# Mutating a nanobody against a type I restriction-modification specificity protein

The target was a type I restriction modification DNA specificity domain-containing protein from Bacillota, possibly a single domain of it.

Target sequence: MSKLDDLIKEFCTNGVEYLKVKDIYTRLKGTSITAGKMKEIETKNGEIRIFAGGKTVINAKEDDIPNANITRVPAVLVQSRGVIDVIYFESPFTFKNEMWAYTHEKTTTVKYLYYVLKF

Starting nanobody, numbered sequentially along the chain: QVQLQESGGGLVQAGGSLRLSCAASERLSSFWIMGWFRQAPGREREFLAQITGSGDYTYYAESVKDRTTISRDNAKNTVYLEMNNLNADDTGIYFCAAVRSNGQYRRDDFDYWGQGTQVTVSS

All structures and effects below were computed predictions, and none was confirmed by experiment.

## Step 1: I33Y+Q104I

Binder I33 in CDR1 rested against target V73. Binder Q104 in CDR3 lay among target L28, K29, I70 and T71, hydrogen-bonding to T71 and the K29 backbone. With both mutations made, binding was predicted to be severely compromised, so the starting design remained the template, the best design so far.

The variant could not be placed reliably on the target. Isoleucine lacks glutamine's hydrogen-bonding amide, and tyrosine may have crowded V73, but the two effects could not be separated.

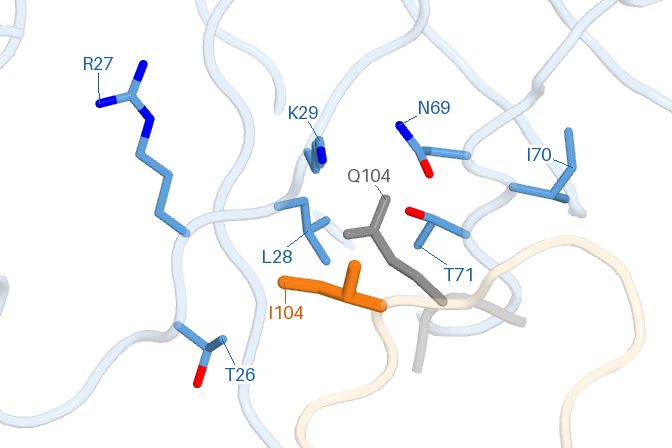
Q104I, with the old side chain gray, the new one orange, and target residues including L28, K29, I70 and T71 blue. Only one of the repeated predictions is pictured each time, with dashes for its possible hydrogen bonds; a bond that most other predictions lack is treated as absent in the text.

## Step 2: Y105Q

In CDR3, binder Y105 leaned on target R72 and used its backbone to hydrogen-bond with R72 and the target I70 backbone. Predicted binding moved downward, and the mutation was dropped.

The glutamine only grazed R72, both hydrogen bonds disappeared, and binder R107 lost its salt bridge to target E47. The aromatic ring probably helped hold the loop where its backbone could pair with the target.

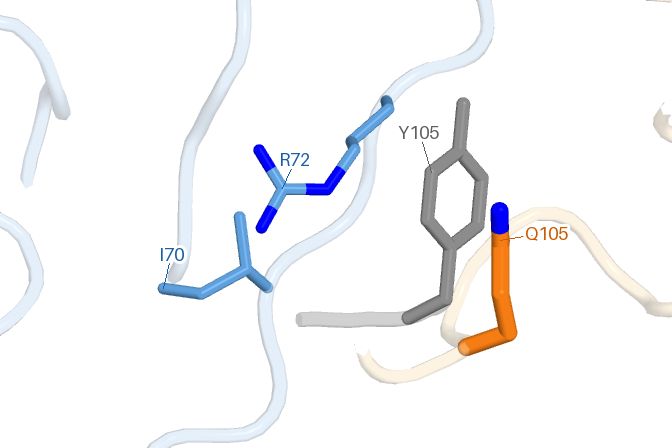
Y105Q beside target I70 and R72.

## Step 3: D56N+R106K

Binder D56 in CDR2 sat against target K106 and T107, hydrogen-bonding to both the side chain and backbone of T107. Binder R106 in CDR3 only brushed target E62, D63, I65, A68 and R72. Set against the template, the variant was far inferior in modelled binding and was discarded.

No dependable binding mode emerged. Lysine preserved a positive charge whereas asparagine removed a negative one, making D56N a plausible contributor, though this step did not isolate it.

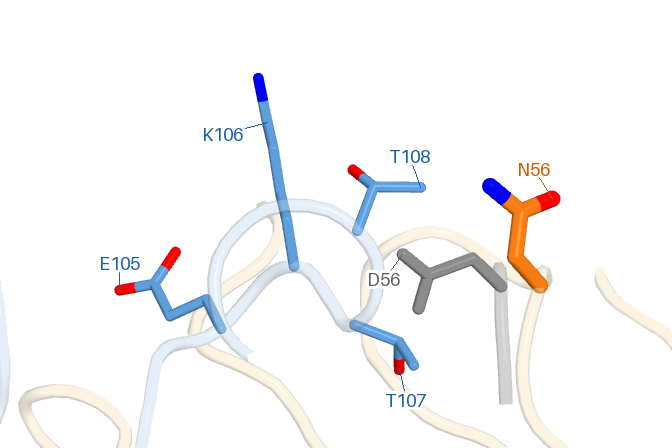
D56N overlaid on the template's pose, near target E105, K106, T107 and T108.

## Step 4: G103Y

Binder G103 in CDR3 formed a backbone-to-backbone hydrogen bond with target R72. G103Y made predicted binding weaker, and glycine stayed.

The variant's placement was uncertain. Glycine allows close backbone approach and conformations that other residues disfavor, and a tyrosine may have interfered with either.

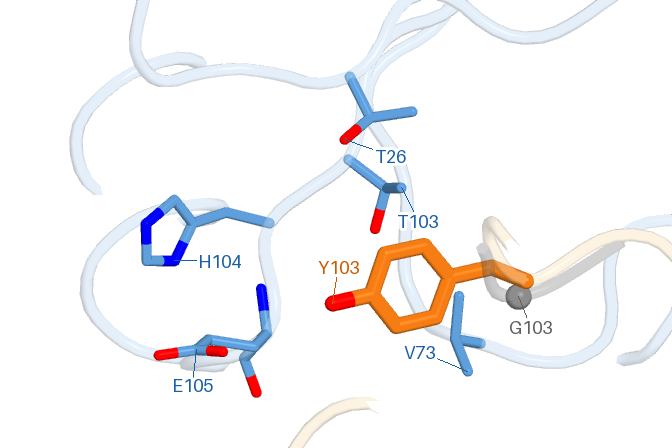
G103Y with target T26, V73, T103, H104 and E105.

## Step 5: D56I

This mutation replaced the binder aspartate that touched target K106 and hydrogen-bonded to target T107. In the prediction, D56I behaved as a poorer binder and was not kept.

The complex was too uncertain for its contacts to be read. A branched hydrocarbon can neither accept hydrogen bonds nor complement a nearby lysine, which probably accounted for the loss.

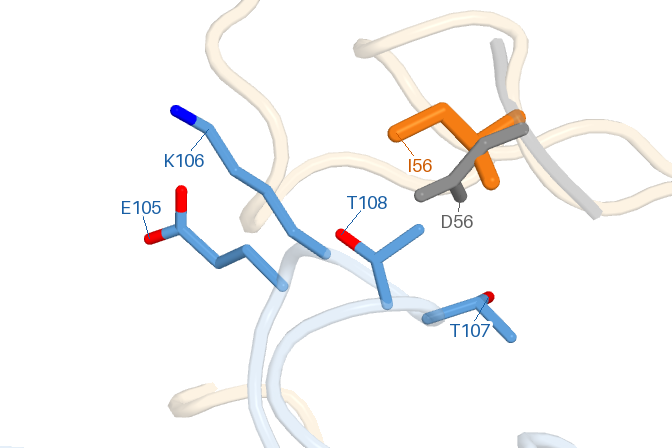
D56I superimposed on the template's pose, beside target K106, T107 and T108.

## Step 6: R107Y

Binder R107 in CDR3 formed salt bridges with target E47 and E62, and its backbone hydrogen-bonded to E62. With tyrosine in place, the nanobody was expected to bind better, and R107Y entered the template.

The new tyrosine lay against target R72. An aromatic ring pairs well with arginine's flat guanidinium group, and that contact may have been worth more than the salt bridges, which often contribute little when exposed to water.

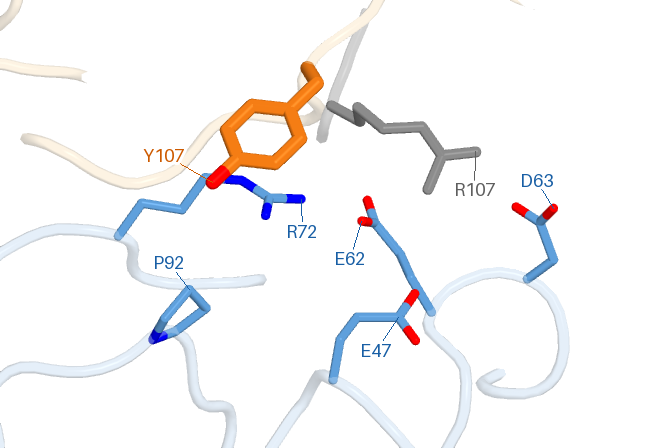
R107Y among target E47, E62, D63, R72 and P92.

## Step 7: S29D

Binder S29 in CDR1 had no persistent contact with the target. Once it was changed to aspartate, binding was predicted to improve, and S29D was carried forward with R107Y.

The aspartate made no lasting contact either, but other binder residues shifted. S30 gained a hydrogen bond to target E105, Y107 gained one to target R72, and Y57 met target V73. Meanwhile, binder W32 lost contact with target H104 and E105, and binder I33 with target V73. An indirect adjustment of CDR1 was possible, but these mixed changes gave no clear explanation.

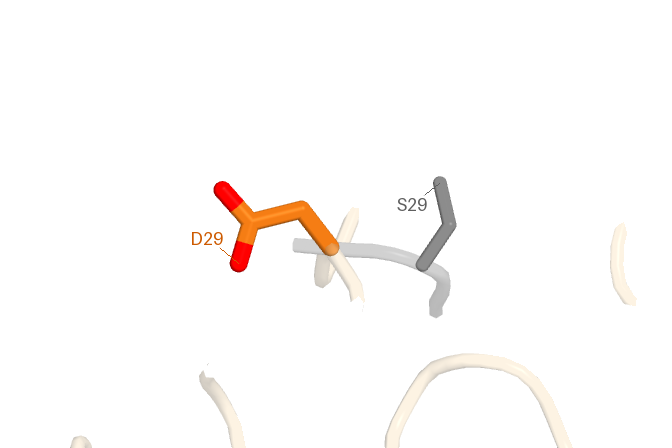
S29D, with no target residue near enough to be drawn.

## Step 8: N102L+R106E

In the template's CDR3, N102 touched target T26, and R106 now formed a salt bridge with target E62. Computed binding went sharply downward, leaving the template unchanged.

No trustworthy arrangement of the complex was found. Reversing the charge probably set the binder's glutamate against the acidic target pair E62 and D63, although the leucine could also have contributed.

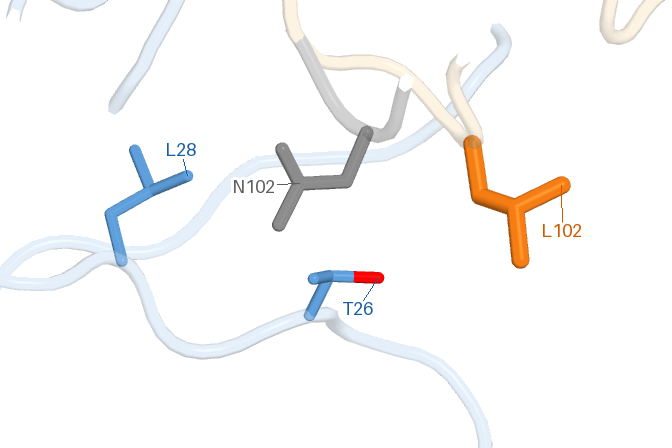
N102L overlaid on the template's pose, near target T26 and L28.

## Step 9: Y59F+F110P

Binder Y59 in CDR2 rested on target S91 and P92, while binder F110 in CDR3 made no consistent target contact. Compared with the template, the variant was far superior in predicted binding, and both mutations were adopted.

F59 kept the same partners, suggesting that the ring sufficed without its hydroxyl, and P110 formed no stable contact. Binder W32 gained contacts with target T26, T103 and H104, while binder S30 and R106 lost their respective links to target E105 and E62. Proline may have restrained CDR3, or phenylalanine may have better suited the nonpolar P92 ring, but neither mutation was tested alone.

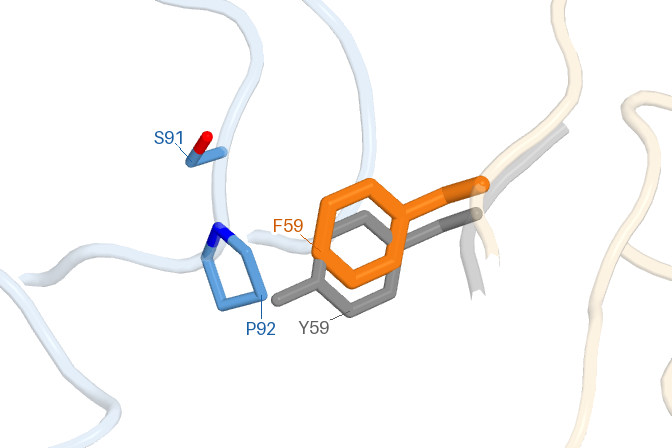
Y59F beside target S91 and P92.

## Step 10: D56E

Binder D56 still contacted target K106 and hydrogen-bonded to target T107. Lengthening it to glutamate made modelled binding about the same, and the template retained aspartate.

E56 touched K106 and hydrogen-bonded to the backbones of target T107 and T108. These threonines begin a helical stretch, where free backbone NH groups typically welcome a carboxylate. Either acid could apparently fill that role.

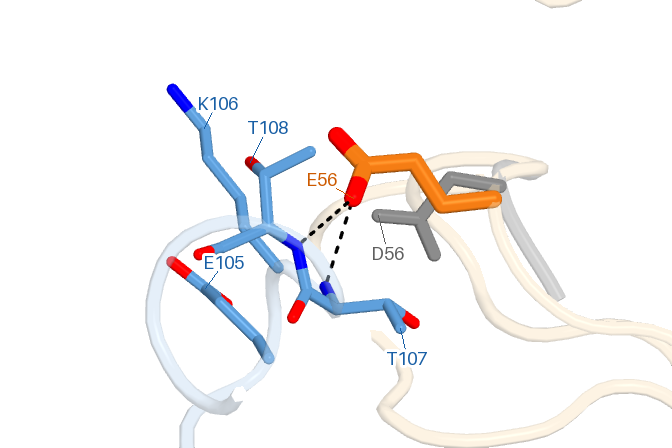
D56E with target E105, K106, T107 and T108.

## Step 11: I33F+Y107R

Binder I33 touched target V73. Binder Y107 lay against target R72 and hydrogen-bonded to it, while its backbone bonded to target E62. The variant behaved as a much weaker binder in the prediction and was set aside.

F33 still reached V73. The restored arginine kept the backbone bond and formed a salt bridge with target D63, but no longer engaged R72. This agreed with the preference for tyrosine in step 6, though the bulkier F33 may have added a cost.

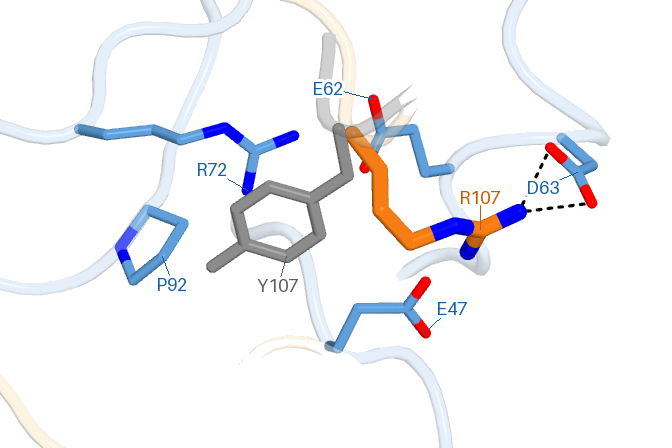
Y107R among target E47, E62, D63, R72 and P92.

## Step 12: Q104H+Y107S

Binder Q104 nestled against target L28, I70 and T71, hydrogen-bonding to T71 and the target K29 backbone. Binder Y107 engaged target R72 and E62. With both replaced, the nanobody was expected to bind far worse, and the template stood.

The prediction gave no reliable placement. Serine lacks a ring to cover R72, and histidine may not have reproduced glutamine's hydrogen-bond geometry, so either could have been responsible.

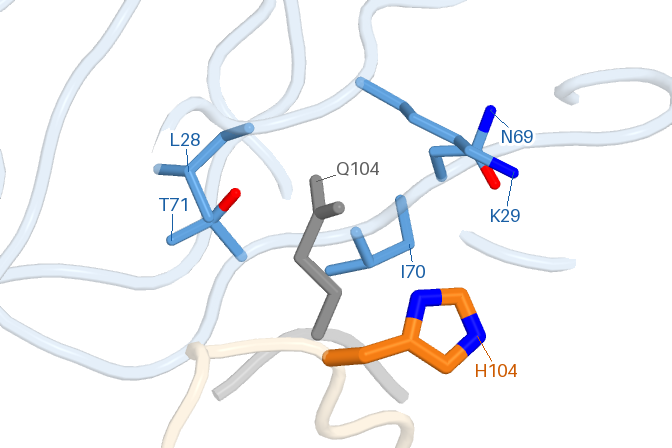
Q104H superimposed on the template's pose, with target L28, K29, N69, I70 and T71.

## Step 13: F59L+G103E

Binder F59 lay on target S91 and P92, and binder G103 paired with the target R72 backbone. Predicted binding fell steeply, and neither mutation was kept.

L59 touched target R72 and P92. E103 contacted target V73 and T103 but lacked the backbone bond. Binder Q104 gained contact with target K29, while binder W32 lost target T26, T103 and H104. A side chain at binder position 103 may have displaced W32, although the share due to F59L was unknown.

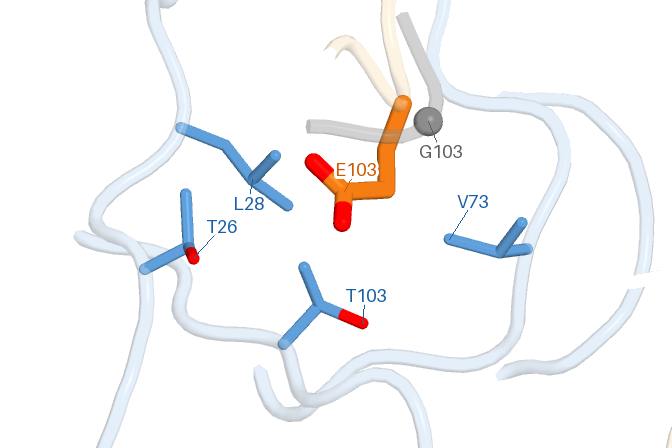
G103E near target T26, L28, V73 and T103.

## Step 14: D56N

The binder aspartate beside target K106 and T107 was changed to its amide, this time alone. Against the template, its computed binding was inferior, and D56 stayed.

N56 still touched K106 but lost the hydrogen bonds to T107, and binder W32 parted from target T26, T103 and H104. Since glutamate was tolerated while asparagine and isoleucine were not, negative charge appeared to matter more here than size.

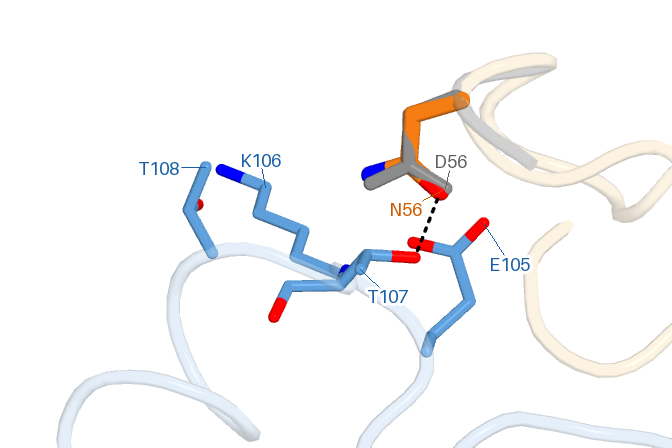
D56N beside target E105, K106, T107 and T108.

## Step 15: G103L

Leucine replaced the binder glycine that hydrogen-bonded to the target R72 backbone. G103L made predicted binding much weaker and was rejected.

L103 only skimmed target I70, R72 and T103, and the backbone bond was gone. Binder S30 and F31 picked up contacts with target E105, but binder W32 again lost target T26, T103 and H104. Aromatic, acidic and aliphatic replacements had all appeared in poorer variants, suggesting that this site needed glycine's small size or flexibility.

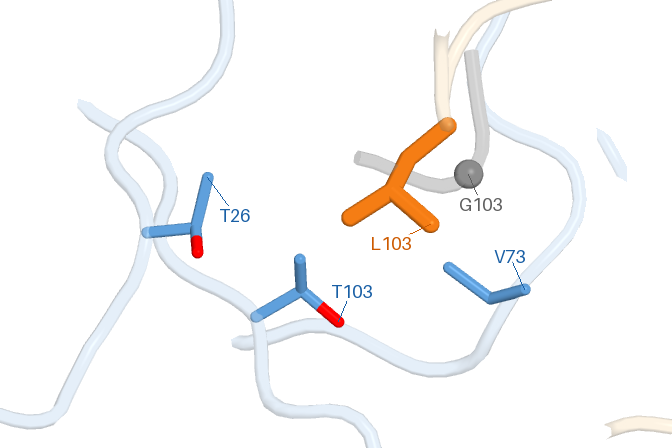
G103L with target T26, V73 and T103.

## S29D+Y59F+R107Y+F110P

The best design overall was the template from step 9, carrying these four mutations. Its interface was modelled with confidence, and its predicted binding was far better than that of the starting nanobody.

Final sequence: QVQLQESGGGLVQAGGSLRLSCAASERLDSFWIMGWFRQAPGREREFLAQITGSGDYTFYAESVKDRTTISRDNAKNTVYLEMNNLNADDTGIYFCAAVRSNGQYRYDDPDYWGQGTQVTVSS

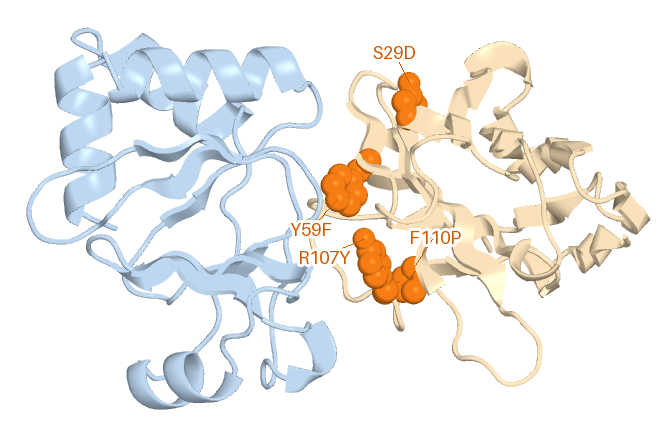
The whole final complex, with the target pale blue, the binder pale orange and the side chains that differ from the start as orange spheres.

The predictions favored a CDR3 fitted closely to target I70, T71 and R72. This meant glycine at binder position 103 for backbone pairing, tyrosines at 105 and 107 against R72, and probably a hydrogen-bonding glutamine at 104, which was only changed in paired mutations. In CDR2 they favored an acid at 56, facing target K106 and T107, and an aromatic ring at 59 appeared to suit target S91 and P92. Away from direct contact, binder D29 helped, and P110 was favored jointly with F59. Contact of binder W32 with target T26, T103 and H104 accompanied the best predicted binding.

The changes to avoid in the binder, by these predictions, were bulk at 103, a neutral residue at 56, and loss of the ring at 105 or 107. Larger aromatics at 33 and an acid at 106, near target E62 and D63, also looked unfavorable, though only on the evidence of double mutations.